Mutating a minibinder against Tatumella FlhE

The target was the flagellar protein FlhE from Tatumella: MNARQLILLLTALLSGPVSAADITVSDRVAGPAVTARGRWVATLPFRISLPLDARIINTGWFYQLTAAAPAGFQAQICRGRDCILTDAARGISRWFNDSHSGEVFYLRFRTESGAVIPPALRVSCAEIQVTYRQSRDRTAGQQSTLRAGTGSPVTSVRRY

The starting minibinder: SEHSQEIADEILDMLYDFADKVAKEADSLEFIDESFDIFLKEAEEILKKEEVSELESDIVRFNIYLERKEVKENYEKKVEAANQ

Predicted structure:
Amino acid sequence: MNARQLILLLTALLSGPVSAADITVSDRVAGPAVTARGRWVATLPFRISLPLDARIINTGWFYQLTAAAPAGFQAQICRGRDCILTDAARGISRWFNDSHSGEVFYLRFRTESGAVIPPALRVSCAEIQVTYRQSRDRTAGQQSTLRAGTGSPVTSVRRY
Amino acid sequence: SEHSQEIADEILDMLYDFADKVAKEADSLEFIDESFDIFLKEAEEILKKEEVSELESDIVRFNIYLERKEVKENYEKKVEAANQ
């Protein structure tokens, strides 16, 4: 086997298929104090940047309290005003799938008014993981043309 | 810090009561926005005077934004229902 045949084989092996890969982005913020006043108190918005054409396929969360959750403690994961109750301190949901809201993600917390709350209770950590898929399948004619030239993904960042 | 958390919690307690009052008195989106602009200005003065940390100050600001948005959206739904 001569050196030219080896080089051609190596270059052919380096050609991988173009695939639609799932992409996971995450962020972590400190959370607020938890009080027994019956109001929702939100974290800072998560810094999640999704391309304009991203399609969410899964959303995960995690939060941590400085002590045990009091009776009547509730947490929600929200995108804008679209909120669902979490069923545990860690979980996943498909609720935000295919959403095109552009709104920010955050968690919010509440304990019923009058509940007994441990001193200085707070959410010490809140985290989100968003898994998305970009549309790599364009209209048939355009997709063939774009394979010759690398398309630039559109990245948009929304801050409140 | 514990001081920053206490001041932030006090502002958020006032926000809750204030938002409920604005929701009851609202006759326009402009009234709501003007009311929350005043609240935000006063909150910013307190945050600066009490030297509240950037973290707790940002939590206060975001929660004010969320309450304003909720009051405005509920007002719009109320107006829409009355026009049906």
């Amino acid at each position: 086997m001569n050196a030219r045949q080896l080089i051609l084989l190596l270059t052919a092996l380096l050609s991988g298929p173009v695939s639609a890969a799932d992409i996971t982005v995450s962020d972590r913020v400190a959370g607020p104090a938890v009080t027994a006043r019956g109001r929702w108190v939100a974290t800072l918005p998560f810094r999640i940047s999704l391309p304009l054409d991203a399609r969410i396929i899964n959303t995960g969360w995690f939060y941590q309290l400085t002590a045990a959750a009091p009776a009547g403690f509730q947490a929600q994961i929200c995108r804008g005003r679209d909120c669902i109750l979490t069923d545990a301190a860690r979980g996943i949901s498909r609720w935000f799938n295919d959403s095109h809201s552009g709104e920010v993600f955050y968690l919010r917390f509440r304990t019923e008014s009058g509940a007994v709350i441990p001193p200085a209770l707070r959410v010490s950590c809140a985290e989100i993981q968003v898994t998305y898929r970009q549309s790599r399948d364009r209209t048939a004619g355009q997709q063939s043309t774009l394979r010759a030239g690398t398309g630039s993904p559109v990245t948009s960042v929304r801050r409140y | 810090s514990e001081h920053s958390q206490e001041i932030a919690d006090e502002i958020l307690d006032m926000l809750y009561d204030f938002a409920d009052k604005v929701a009851k008195e609202a006759d326009s989106l402009e009234f709501i926005d003007e009311s929350f602009d005043i609240f935000l200005k006063e909150a910013e003065e307190i945050l600066k005077k009490e030297e509240v940390s950037e973290l707790e100050s940002d939590i206060v600001r975001f929660n004010i934004y969320l309450e304003r948005k909720e009051v405005k959206e509920n007002y719009e739904k109320k107006v829409e229902a009355a026009n049906q």

All structures were predicted, and every effect on binding came from a model's assessment of the interface, not from measurement.

The first step was D58->I in binder helix 3, where the aspartate only grazed target L44. Computed binding went down sharply, so the starting design remained the template. The isoleucine did settle against L44, while binder F62 lost contact with target Y160. These small changes did not clearly explain so large a drop.

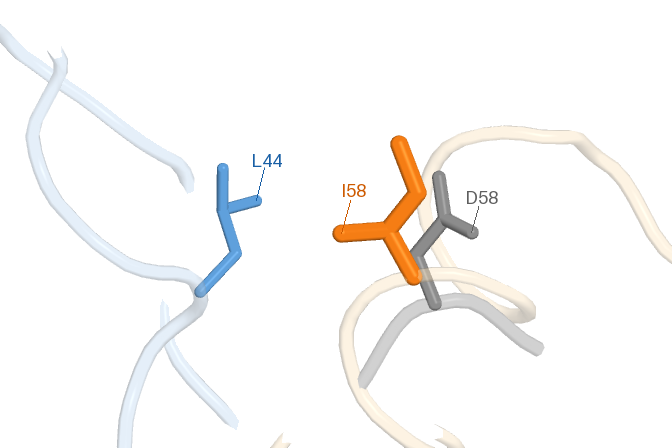
D58->I beside target L44, with the old side chain in gray, the new one in orange and target residues in blue. The close-ups each come from a single predicted structure, whose polar contacts are dashed; some don't hold up in repeat predictions, and the text doesn't count them.

Next came L55->F in the same helix, replacing a leucine that rested on target A30. This ranked better and became the template. The phenylalanine kept A30 and also reached target L44, and binder I59 gained a contact with target T43. The larger ring probably spanned a nonpolar patch that leucine had only partly covered.

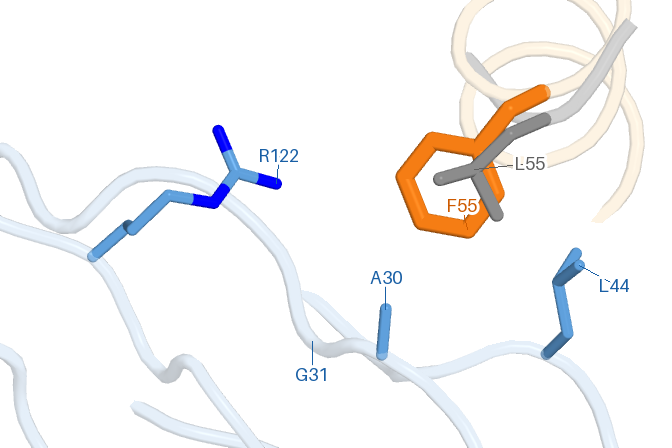
L55->F with target A30, G31, L44 and R122.

Step 3 was L12->F/D13->L in helix 1. L12 had brushed target R39 and V41, while D13 lay against target R37 and formed salt bridges with both R37 and R39. The pair was far inferior by the score and was discarded. F12 packed against V41, but L13 found no steady partner, and binder I59 lost target T43. Removing a carboxylate from two arginines was the likely cost, despite new contacts such as a salt bridge from binder D20 to R39, but neither mutation was tested alone.

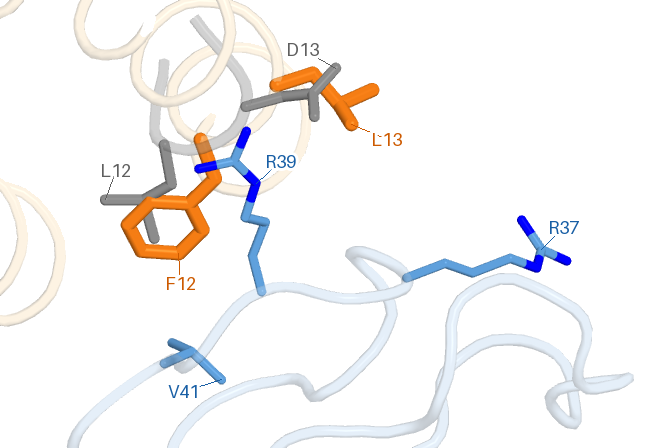
L12->F/D13->L with target R37, R39 and V41.

Step 4 combined D58->M/F62->D. In the template, D58 leaned on target L44, and F62 sat among target A42, T43, L44, P45, V104 and Y106. Predicted affinity decreased greatly, and the template stayed. The binder could not be placed reliably, leaving no new contacts to interpret. Swapping a well-surrounded ring for a small charged group was plausibly the main problem, although the methionine may have contributed.

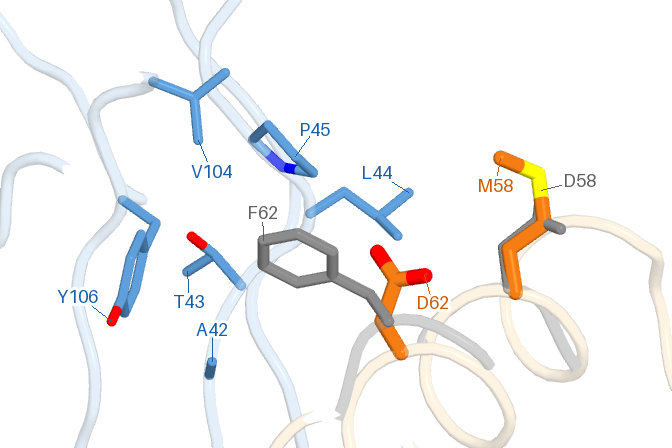
D58->M/F62->D with target A42, T43, L44, P45, V104 and Y106.

Step 5, I59->V, shortened a helix 3 side chain that lay against target T43 and L44. It ranked far worse and was dropped. Valine only skimmed target P32, A42 and L44, and binder N63 stopped packing against target V41. The extra carbon of isoleucine seemed necessary to reach this surface.

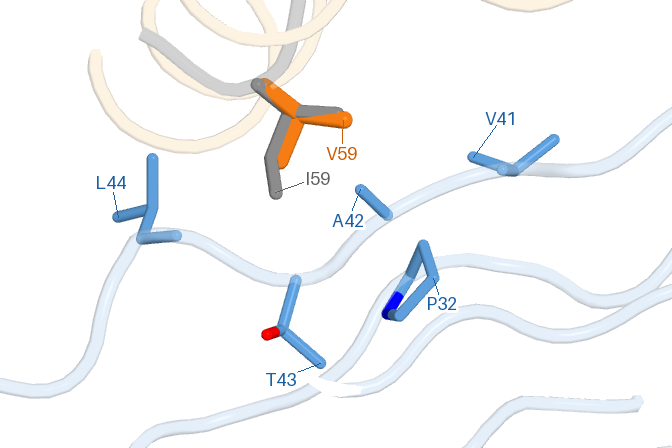
I59->V with target P32, V41, A42, T43 and L44.

Step 6 made Q5->E/Y16->H in helix 1, where Q5 hydrogen-bonded to target R122 and Y16 rested on target R39. The variant outperformed the template in silico and replaced it. E5 formed a salt bridge with R122 and touched target A33, H16 stayed on R39, and binder D9 gained a hydrogen bond to target T35. Giving the arginine a charged partner was a reasonable explanation, though the two mutations were never separated.

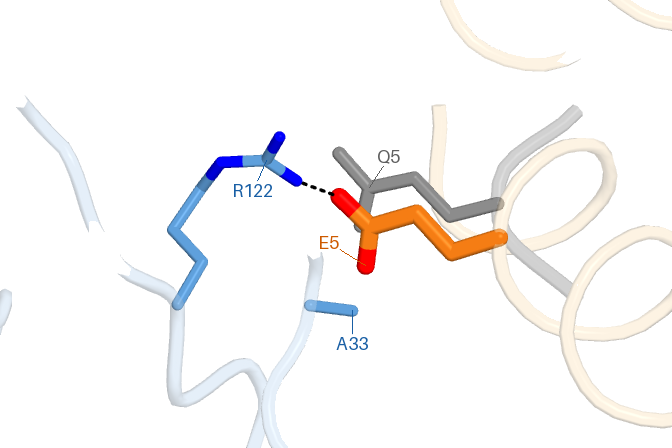
Q5->E with target A33 and R122.

In step 7, F55->S put a small polar residue in place of the ring covering target A30 and L44. Computed binding went down steeply, and F55 was retained. Serine made only a glancing contact with A30. In helix 1, binder E5 lost target A33 while packing against target R122, and binder D9 let go of target T35. The ring may therefore have helped seat both helices.

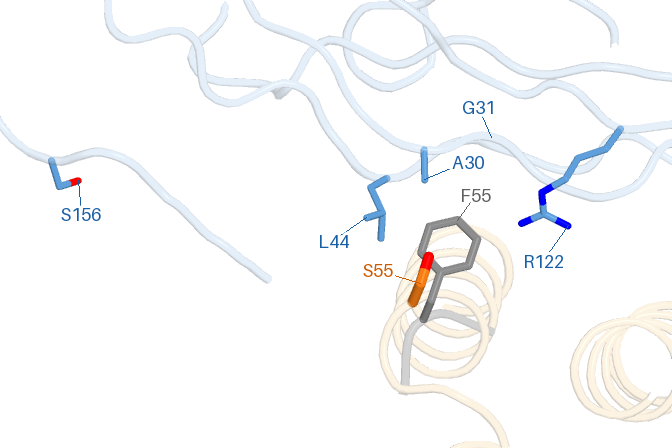
F55->S with target A30, G31, L44, R122 and S156.

Step 8 was I38->K/E80->A, in helices 2 and 3 respectively, at positions with no lasting target contact. Predicted affinity increased, and both mutations entered the template. Neither new residue held a contact either, although binder D9 now packed against target R37. The contacts did not account for the gain, which may have been indirect.

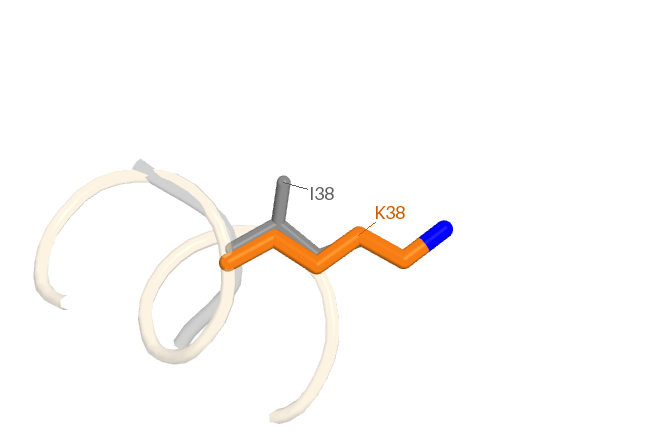
I38->K, with no target residue near enough to draw.

Step 9 tried F55->S/N74->E. F55 lay on target A30 and L44, and N74, farther along helix 3, hydrogen-bonded to target R81. The result ranked far worse and was set aside. The binder shifted, leaving S55 scarcely in touch with L44 and E74 paired with target R39. Binder D9 traded target T35 for a salt bridge to target R122, and binder H16 reached target A36 and the W40 backbone. Since serine alone had already been costly, the effect of E74 remained unclear.

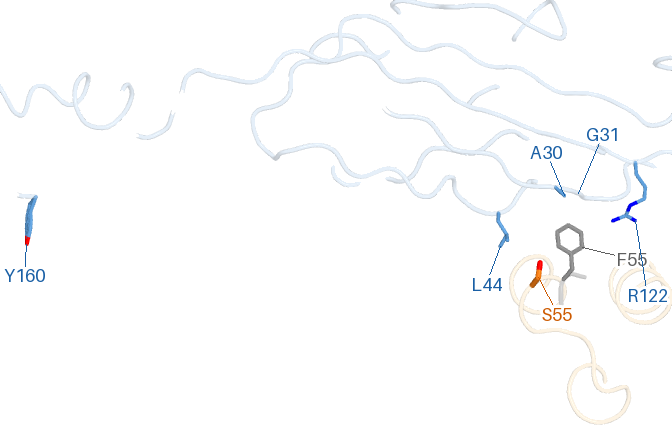
F55->S with target A30, G31, L44, R122 and Y160.

Step 10, D13->E/F55->E, lengthened the acid bridging target R37 and R39 and replaced the ring on target A30 and L44 with another acid. It underperformed heavily in silico, leaving the template unchanged. The binder moved, E55 kept only A30, and E13 lost both salt bridges and merely brushed target T35. Keeping the charge at position 13 did not preserve its pairing, though the missing ring could have caused the displacement.

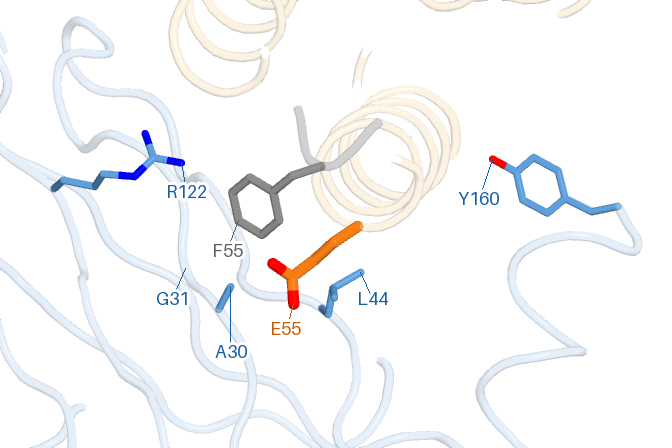
F55->E with target A30, G31, L44, R122 and Y160.

Step 11 was F55->S/K69->L, changing that same ring along with a helix 3 lysine that formed a salt bridge with target E103. By the score it was far inferior, and it was not kept. In a shifted pose, S55 hardly reached target L44, and L69 only grazed target R81. Losing the salt bridge may have added to the cost, but the serine could have explained the drop by itself.

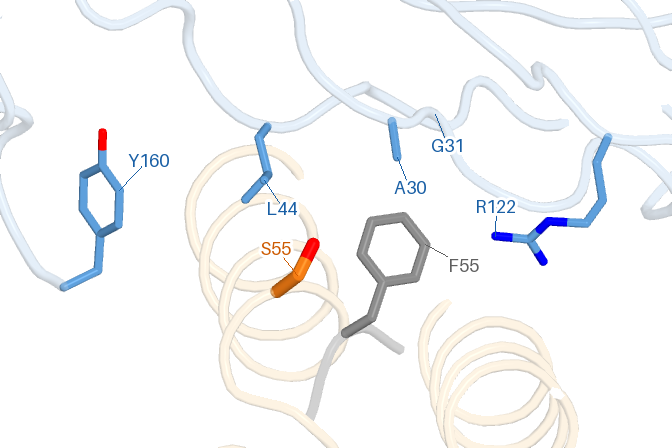
F55->S shown near target A30, G31, L44, R122 and Y160.

Step 12, E56->Q, neutralized a helix 3 glutamate that was paired with target R122. Computed binding went down, so E56 stayed. Glutamine made only faint contact with R122, and binder E5 lost target A33. Because the two side chains are similar in size, the charge was probably what mattered.

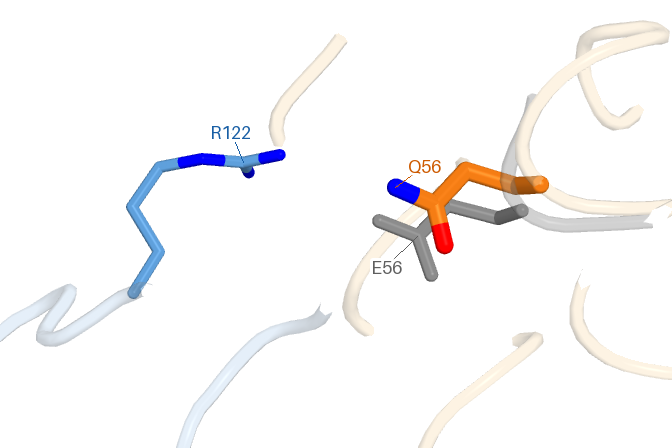
E56->Q beside target R122.

Step 13 made E56->Q/I59->F, altering both that partner of target R122 and the isoleucine on target T43 and L44. Predicted affinity decreased sharply, and neither mutation was adopted. Q56 again hardly engaged R122, while F59 lay on target P32 and V41. The binder slid, with its D20 and E67 pairing with target R39 and its D9 leaving target T35. The drop exceeded that of E56->Q alone, which suggested a cost from the new ring.

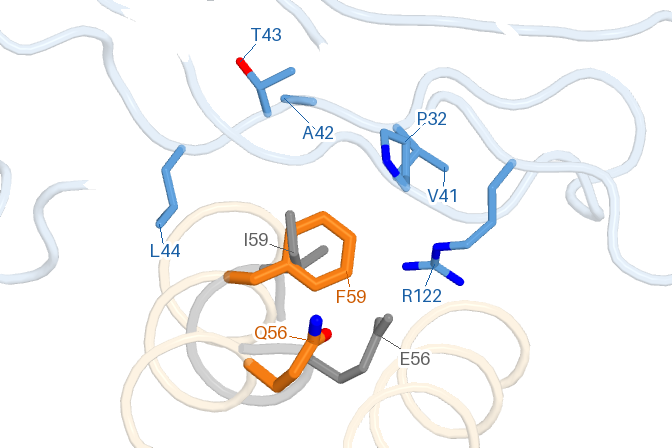
E56->Q/I59->F with target P32, V41, A42, T43, L44 and R122.

Step 14 applied I59->F alone to the residue contacting target T43 and L44. It ranked far worse, and the template held. The ring again went to target P32 and V41, the pose changed, and binder E5 and D9 lost target A33 and T35 respectively. Together with the valine result, this pointed to a narrow size preference, with valine too short and phenylalanine too bulky.

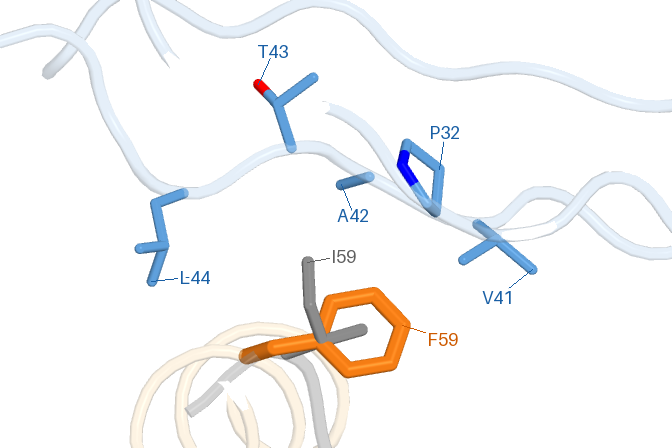
I59->F with target P32, V41, A42, T43 and L44.

Step 15 paired F55->S/I59->F, changing two residues that shared target L44 and also touched target A30 and T43 respectively. The design underperformed by a wide margin in silico and was discarded. With the binder displaced, S55 just brushed L44, while F59 contacted target P32, V41 and L44. Binder D20 and E67 bridged to target R39, but the helix 1 contacts with target A33 and T35 were lost. A ring at 59 apparently could not stand in for one at 55.

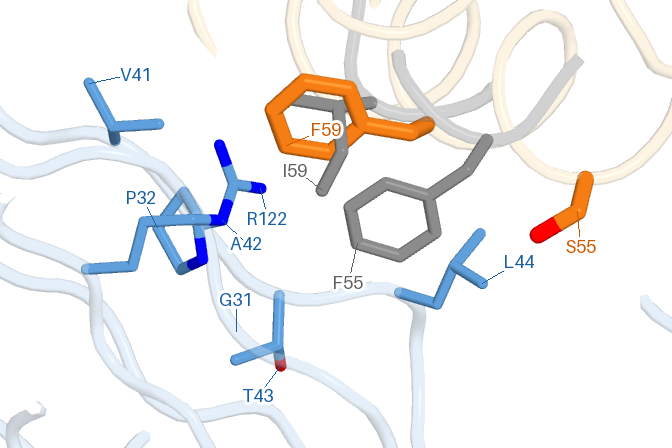
F55->S/I59->F with target G31, P32, V41, A42, T43, L44 and R122.

The best design was the template from step 8, carrying Q5->E/Y16->H/I38->K/L55->F/E80->A. It ranked far better than the start, and its interface was predicted with confidence.

Its sequence: SEHSEEIADEILDMLHDFADKVAKEADSLEFIDESFDKFLKEAEEILKKEEVSEFESDIVRFNIYLERKEVKENYEKKVAAANQ

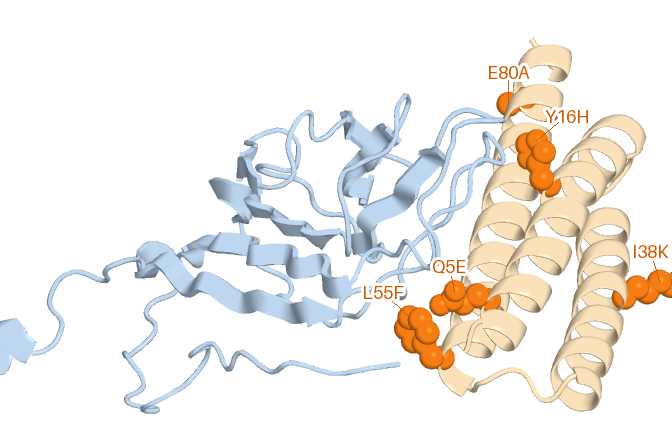
The whole final complex, with the target in pale blue, the binder in pale orange and side chains that differ from the start as orange spheres.

Against FlhE, the predictions favored a fitted nonpolar center on binder helix 3, gathered around target L44. That meant a large aromatic residue at 55 spanning target A30 and L44, and isoleucine at 59 against target T43 and L44. They probably also favored phenylalanine at 62, covering target A42 through P45, V104 and Y106, although it was only changed in a pair.

Around that center, the predictions favored acids facing the target's arginines: binder E56 and probably E5 at R122, and binder D9 and D13 at R37 and R39. Of these, only E56 was tested alone. The best model also held binder N63 on the backbone of target A42, binder L66 on target Y106, and binder K69 and E73 at target E103 and R81, though their individual worth was not established. The changes to avoid, by these predictions, were serine and probably other polar residues at 55, a smaller or bulkier side chain at 59, isoleucine at 58, loss of the charge at 56 and, less certainly, a charge at 62 or replacement of D13.